The target is a YdhG-like domain-containing protein from Micrococcaceae, possibly just one domain of it.

Target sequence: MLHTSNRQPLVDRKQGAPVATIKGTTLEEYLGKVPAELADRVAALHGALARALPEARVEIKWGQPAFVDTTILISYAAYTRHINLYTTLSSRAALAEAGDLAGFTTGKGSIQLPHDDPLPLELITRIAAARAAEYREHHVLWRS

Starting nanobody, numbered sequentially rather than by an antibody scheme: EVQLVESGGGLVQAGGSLRLSCVASGITLSLMSLAWYRQPPGNERDWVATIGRSSIKYADSVKGRFTVSRDNAKNTLYLQMNSLEPEDTATYYCWDEFYNIWGQGTLVTVSS

Backbone model:
């Protein structure tokens, strides 16, 4: 499990410093903290995930929204300059191999979606579908 | 618990108008991104309109005829439908994108 362990709040441009992110204990608290200028962007990302994952419910996990069935399928977190989209490395392997993730900053399980760029809704949908498929077909859990 | 309940459907003649309501409970509607969908008999659900915190979008087939609005004090989403055509006959659903929750729908029948 990785979350903003002991580094709260996350702020500042200094190298190595934590980056600020929105946290909430309920979905309504989380959404209330989303700045007005980012609200439509967060809604667009969330809606694409919801449409791709029609049977998933939405819960807060480690302070951030997660689409859940018996396990987490997809999660995301809004930051000052980007949104992190979280999925499994295994579910996105074919997309990464095909070069579809070229130009994105990626980490272990994360893909950064900068606010300055158009939201790649088609790619987001494919990422969600790949995760849903691996879960339904191969029973891959989020993490043990 | 979060619930959405649609109402206001019925039989209307072509060229007529109808206003649908979607009452939300258990959520603060002003924070939500909400949409209307419709399902014509024997067909898939089609997107109609979306209202977010700062933007509203419409399907091309309803632009200029339908208006979506939100009354935050009543926690209610509206769909004002004008210049109705028989092709608008469908069950209309509201959807909350953040909770991924649908209402049960309200039937609109437009007679020629």
């Amino acid at each position: 499990m990785l979350h903003t362990s002991n580094r709260q709040p996350l702020v500042d441009r200094k190298q190595g410093a934590p980056v600020a992110t929105i946290k909430g204990t309920t979905l309504e608290e989380y959404l209330g903290k989303v700045p007005a200028e980012l609200a439509d962007r967060v809604a667009a990302l969330h809606g694409a995930l919801a449409r791709a994952l029609p049977e998933a419910r939405v819960e807060i996990k480690w302070g951030q929204p997660a689409f859940v069935d018996t396990t987490i399928l997809i999660s995301y977190a809004a930051y000052t300059r980007h949104i992190n989209l979280y999925t499994t490395l295994s579910s996105r392997a074919a997309l990464a191999e095909a070069g579809d993730l070229a130009g994105f900053t990626t980490g272990k399980g994360s893909i950064q979606l900068p606010h300055d760029d158009p939201l790649p809704l088609e790619l987001i949908t494919r990422i969600a579908a790949a995760r849903a498929a691996e879960y339904r077909e191969h029973h891959v859990l989020w993490r043990s | 618990e979060v619930q959405l309940v649609e109402s206001g459907g019925g039989l209307v003649q072509a060229g007529g108008s109808l206003r649908l309501s979607c009452v939300a409970s258990g959520i603060t509607l002003s924070l939500m991104s909400l949409a209307w969908y419709r399902q014509p008999p024997g067909n898939e659900r089609d997107w109609v309109a979306t209202i977010g915190r700062s933007s509203i979008k419409y399907a091309d087939s309803v632009k200029g005829r339908f208006t979506v609005s939100r009354d935050n004090a009543k926690n209610t989403l509206y769909l004002q439908m004008n210049s109705l055509e028989p092709e608008d006959t469908a069950t209309y659903y509201c959807w909350d994108e953040f909770y991924n929750i649908w209402g049960q729908g309200t039937l609109v029948t437009v007679s020629s």

All structures and binding outcomes here are computed predictions, and none has been checked by experiment.

How does predicted affinity change with T28F+G52L+S54K?

It falls. In the starting design, the binder's T28 in CDR1 hydrogen-bonds to target E28 through both side chain and backbone. In CDR2, binder S54 hydrogen-bonds to target D40, which binder G52 only grazes. The swaps remove both hydroxyls and add bulk, which may be the trouble, but the mutant has no reliable pose to show which matters.

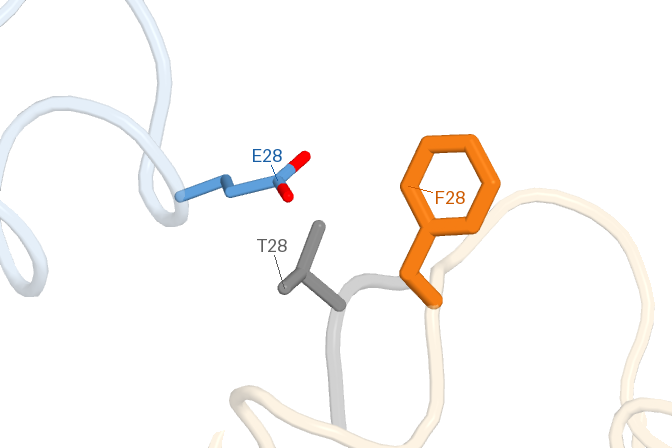
T28F beside target E28, with the old side chain in gray, the new one in orange and the target in blue. Here and below, any dashes link polar atoms that lie close in one sampled model; the discussion ignores those that don't recur across predictions.

Would the T28A mutant outcompete the starting design for the target?

No, it is predicted to lose badly. Alanine keeps the backbone NH but lacks the hydroxyl that bonds to target E28, and the binder can no longer be placed with confidence. Since this is the only swap, and a small one, the threonine probably serves as an anchor.

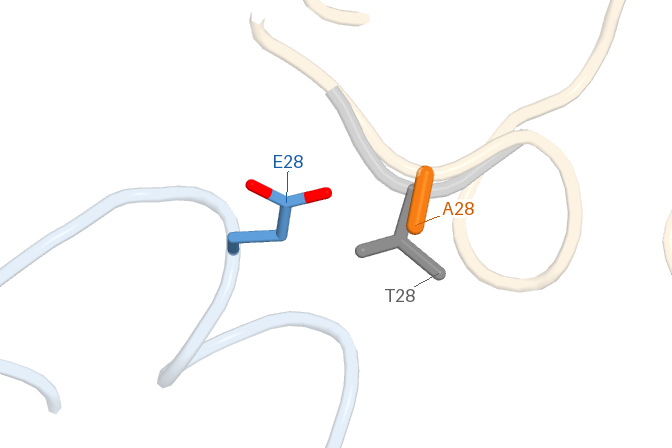
T28A near target E28, overlaid on the earlier design's pose.

Tighter or looser binding after R53N+F98Q+Y99W?

Much looser, by prediction, with no dependable pose. Binder R53 normally hydrogen-bonds to the backbone of target L31 and V34, a long reach for asparagine. In CDR3, binder F98 lies against target L31, V42, A43 and H46, a largely nonpolar surface that should suit glutamine poorly, while binder Y99 rests on target L27. Any of the three swaps could contribute.

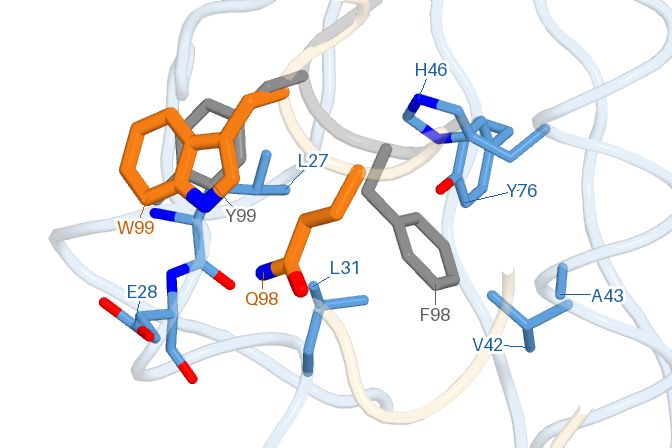
F98Q and Y99W overlaid on the earlier pose, among target L27, L31, V42, A43 and H46.

What does T28P+N100F do to predicted affinity?

It drops sharply, and the binding mode becomes uncertain. Proline has neither a hydroxyl nor a backbone NH to offer target E28. In CDR3, phenylalanine gives up the side-chain bond from binder N100 to the backbone of target A56. Losing T28 was already costly alone, so this says little about the phenylalanine.

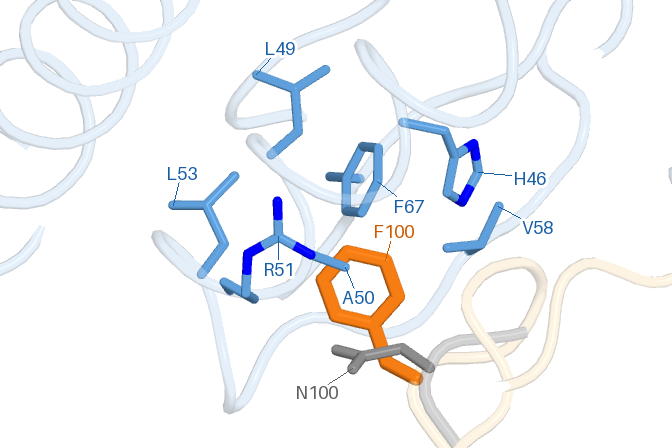
N100F overlaid on the earlier pose, near target A50, L53, V58 and F67.

Would N100I beat the starting design?

Yes, by a wide predicted margin, and it becomes the best design so far. The asparagine touched target A50 and bonded to the backbone of target A56. Isoleucine gives up that bond but keeps A50 and reaches V58 and F67 on the target's strands. Covering this hydrophobic patch is apparently worth more than the hydrogen bond. Binder S54 also gains a backbone bond to target D40, and binder Y99 a contact with target E28.

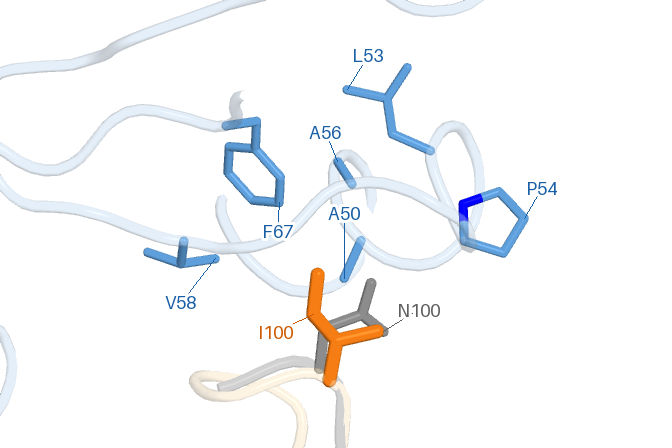
N100I with target A50, A56, V58 and F67.

Is binding tighter or looser with T28R+L31Q?

It is modelled as far looser than for the best design so far, and no convincing pose emerges. Arginine might seem a natural partner for target E28, but it cannot be expected to copy threonine's short-range bond. Glutamine also puts a polar group where the binder's L31 lay against the target's E28, L31 and G32. The two effects cannot be separated.

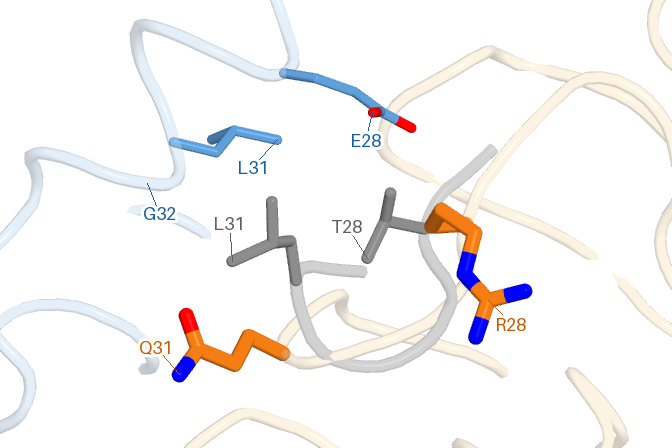
L31Q and T28R overlaid on the earlier pose, beside target E28, L31 and G32.

Where does predicted affinity go after G26L+S33N?

It goes steeply down. Both CDR1 positions are marginal before and after: binder residue 26 brushes target E28, and binder residue 33 brushes target A43. Their own contacts do not explain the result. However, binder R53, S54 and S55 all lose backbone hydrogen bonds to target D40, so the larger side chains may disturb how the loops sit.

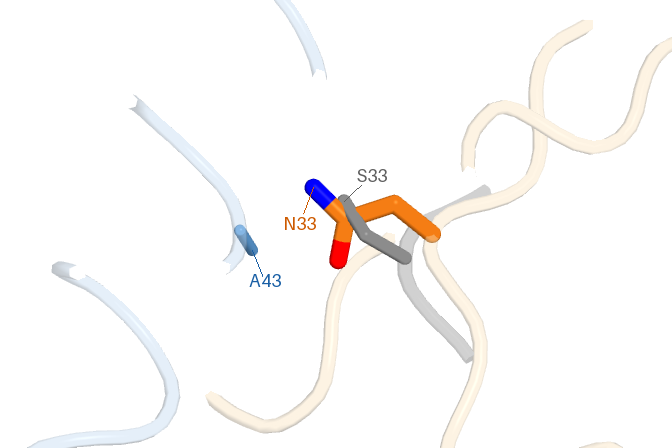
S33N next to target A43.

Would E97R win out over the best design so far?

No, it would be expected to lose heavily. Binder E97 in CDR3 lies over target G47 and forms a salt bridge with target R51. Arginine keeps the backbone bond to target H46 and adds a bond to the backbone of target A43, but the salt bridge goes and a positive charge arrives near R51. Repulsion is a plausible cause. Binder L31, F98 and Y99 also lose some packing.

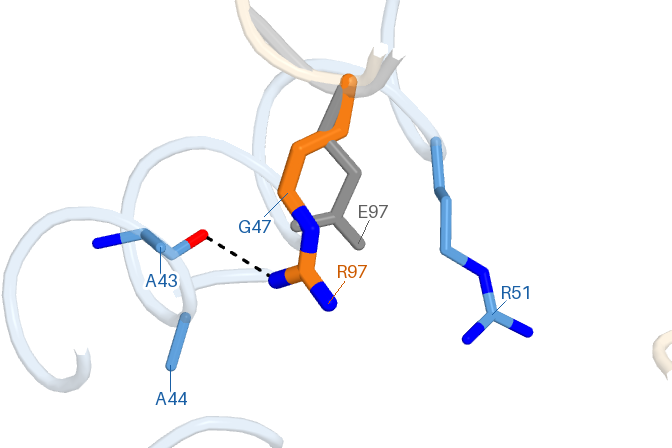
E97R with target A43, A44, G47 and R51.

Does M32Y+E97I+I100D tighten or loosen binding?

It loosens predicted binding greatly. In CDR1, the tyrosine keeps methionine's packing on target E28 and L31 and adds a hydrogen bond to E28. But binder I97 only skims the target helix, without the bonds to H46 and R51, and binder D100 loses target V58 and F67. A charge at that hydrophobic patch is probably costly, though the blame may be shared.

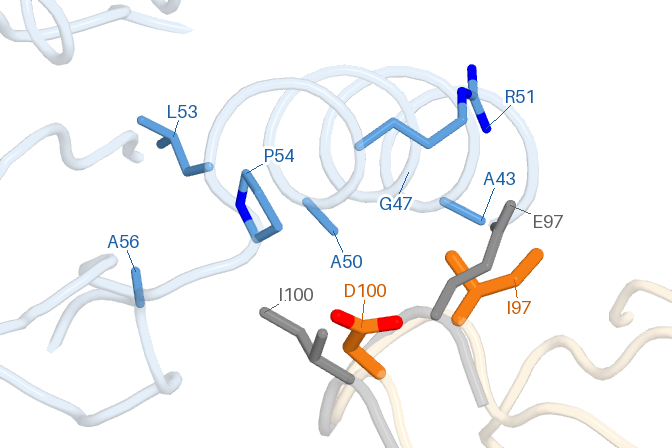
E97I and I100D near target A43, G47, A50, R51 and P54.

How does predicted affinity respond to I27K+I100L?

It falls a long way, leaving no trustworthy pose. Binder I27 hardly meets target E28, so lysine there may act through the shape of CDR1. Leucine is as hydrophobic as isoleucine but branches differently, and may fit target A50, V58 and F67 less well. Neither explanation is tested alone.

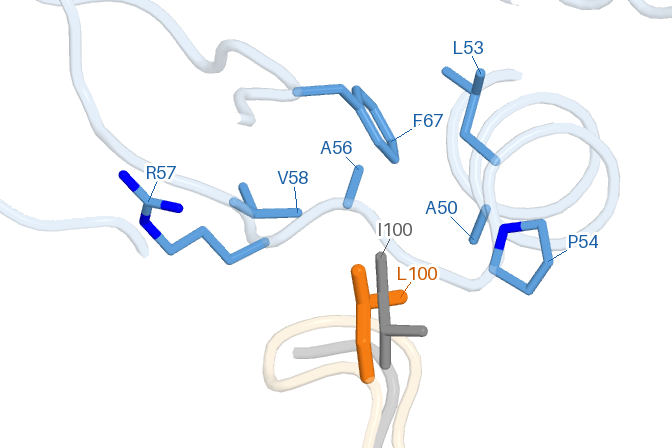
I100L overlaid on the earlier pose, near target A50, V58 and F67.

Could G52L+I100T outcompete the best design so far?

No, it is predicted to lose. Binder L52 now packs against target D40, which glycine only grazed. Threonine branches like isoleucine but is smaller and more polar, so binder T100 merely brushes target A50, A56 and V58 and misses F67. That thinner coverage is a likely cause, and binder M32 and Y99 also lose contact with target E28.

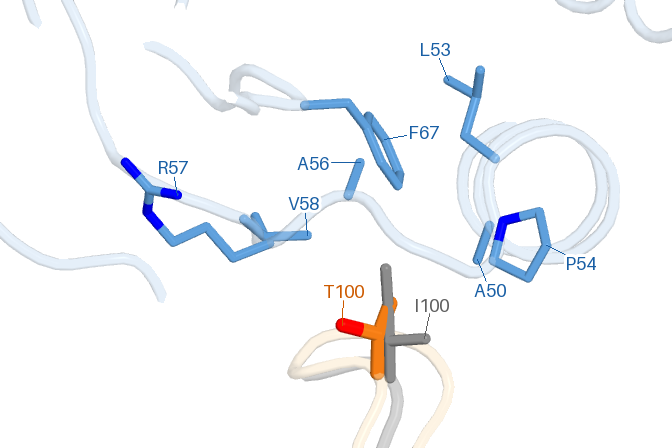
I100T with target A50, A56, V58 and F67.

Tighter or looser with M32F+I56T+E97Q?

Tighter, as predicted, and all three swaps carry forward into the best design so far. Binder F32 covers target E28 and L31 as methionine did, and binder position 56 makes no lasting contact either way. Binder Q97 loses the salt bridge to target R51, keeps its contacts with H46 and G47, and bonds to the backbone of A43. Binder I100 adds target A56.

Arginine at binder position 97 made the same trade, with the same packing losses at binder L31, F98 and Y99, yet fared badly. This suggests that the salt bridge is dispensable while a long, positive side chain is unwelcome. No single swap can claim the gain.

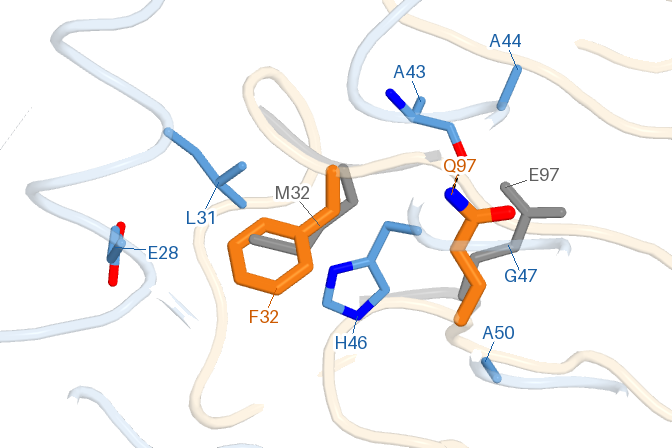
E97Q and M32F with target E28, L31, A43, H46 and G47.

What happens to predicted affinity with R53H?

It declines. Histidine keeps the packing on target A39 and the backbone bond to target D40, but loses arginine's bond to the backbone of target L31, probably because it is too short. A regained contact between binder L31 and target E28 does not make up for it.

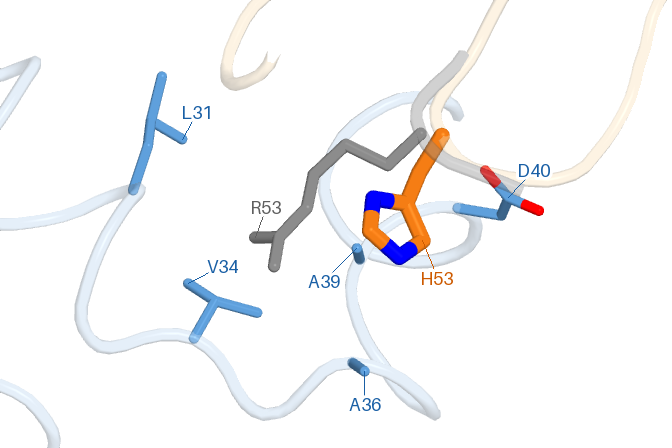
R53H with target L31, V34, A39 and D40.

Would G52K+Y99N outcompete the best design so far?

Yes, it is predicted to, and both swaps are kept. Where glycine offered almost nothing, binder K52 lies along target D40, A43 and A44. Its charge may suit D40, though no salt bridge is seen. Binder N99 largely lets go of target L27, which binder F32 now contacts. The added packing could explain the gain, but neither swap is tried alone.

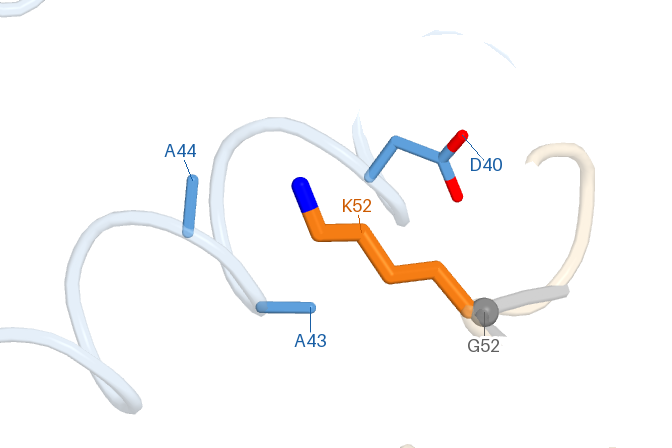
G52K with target D40, A43 and A44.

Is binding tighter or looser after K52R+Q97V?

It is predicted to be far looser, with no credible pose. Arginine keeps the charge of binder K52 but brings a broader tip to target D40, A43 and A44. Valine cannot make the side-chain bond from binder Q97 to the backbone of target A43. The earlier isoleucine mutant at 97 also fared badly, but both came with other swaps.

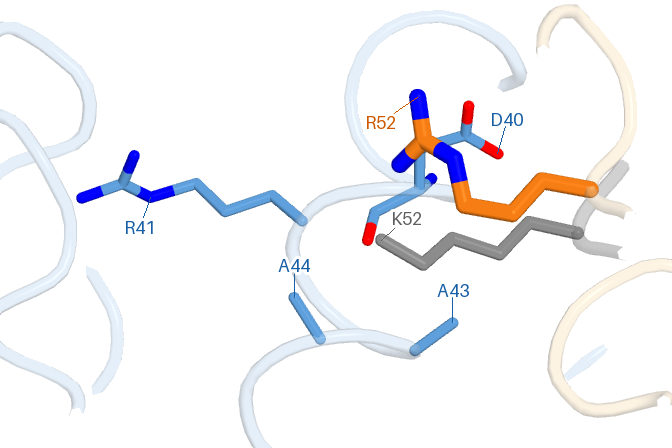
K52R overlaid on the earlier pose, near target D40, A43 and A44.

Which design is best overall?

It carries M32F+G52K+I56T+E97Q+Y99N+N100I, has a confidently modelled interface, and is predicted to bind far better than the start.

Final sequence: EVQLVESGGGLVQAGGSLRLSCVASGITLSLFSLAWYRQPPGNERDWVATIKRSSTKYADSVKGRFTVSRDNAKNTLYLQMNSLEPEDTATYYCWDQFNIIWGQGTLVTVSS

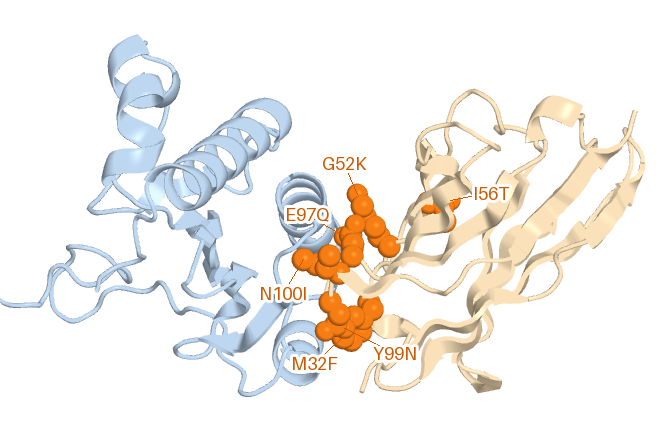
The whole final complex, with the target in pale blue, the binder in pale orange and the changed side chains as orange spheres.

What does this target want from a binder?

The predictions favor hydrogen bonds at target E28 and D40, combined with nonpolar packing along the helices and at the neighboring strands. Single swaps give the clearest support for three binder residues: T28, with its hydroxyl on target E28; R53, long enough to reach the backbone of target L31 and V34; and I100, covering target A50, P54, A56, V58 and F67.

Other favored binder residues rest on contacts or combined swaps. These are S54 and S55 bonding to target D40, K52 along the same helix, a neutral, polar Q97 near target A43, and nonpolar L31, F32, W95 and F98 against the target's helices.

On the binder, the predictions argue against replacing T28, shortening R53, or putting arginine at 97. More tentatively, they disfavor branched nonpolar residues at 97, polar or charged ones at 100, and extra bulk at 26 and 33.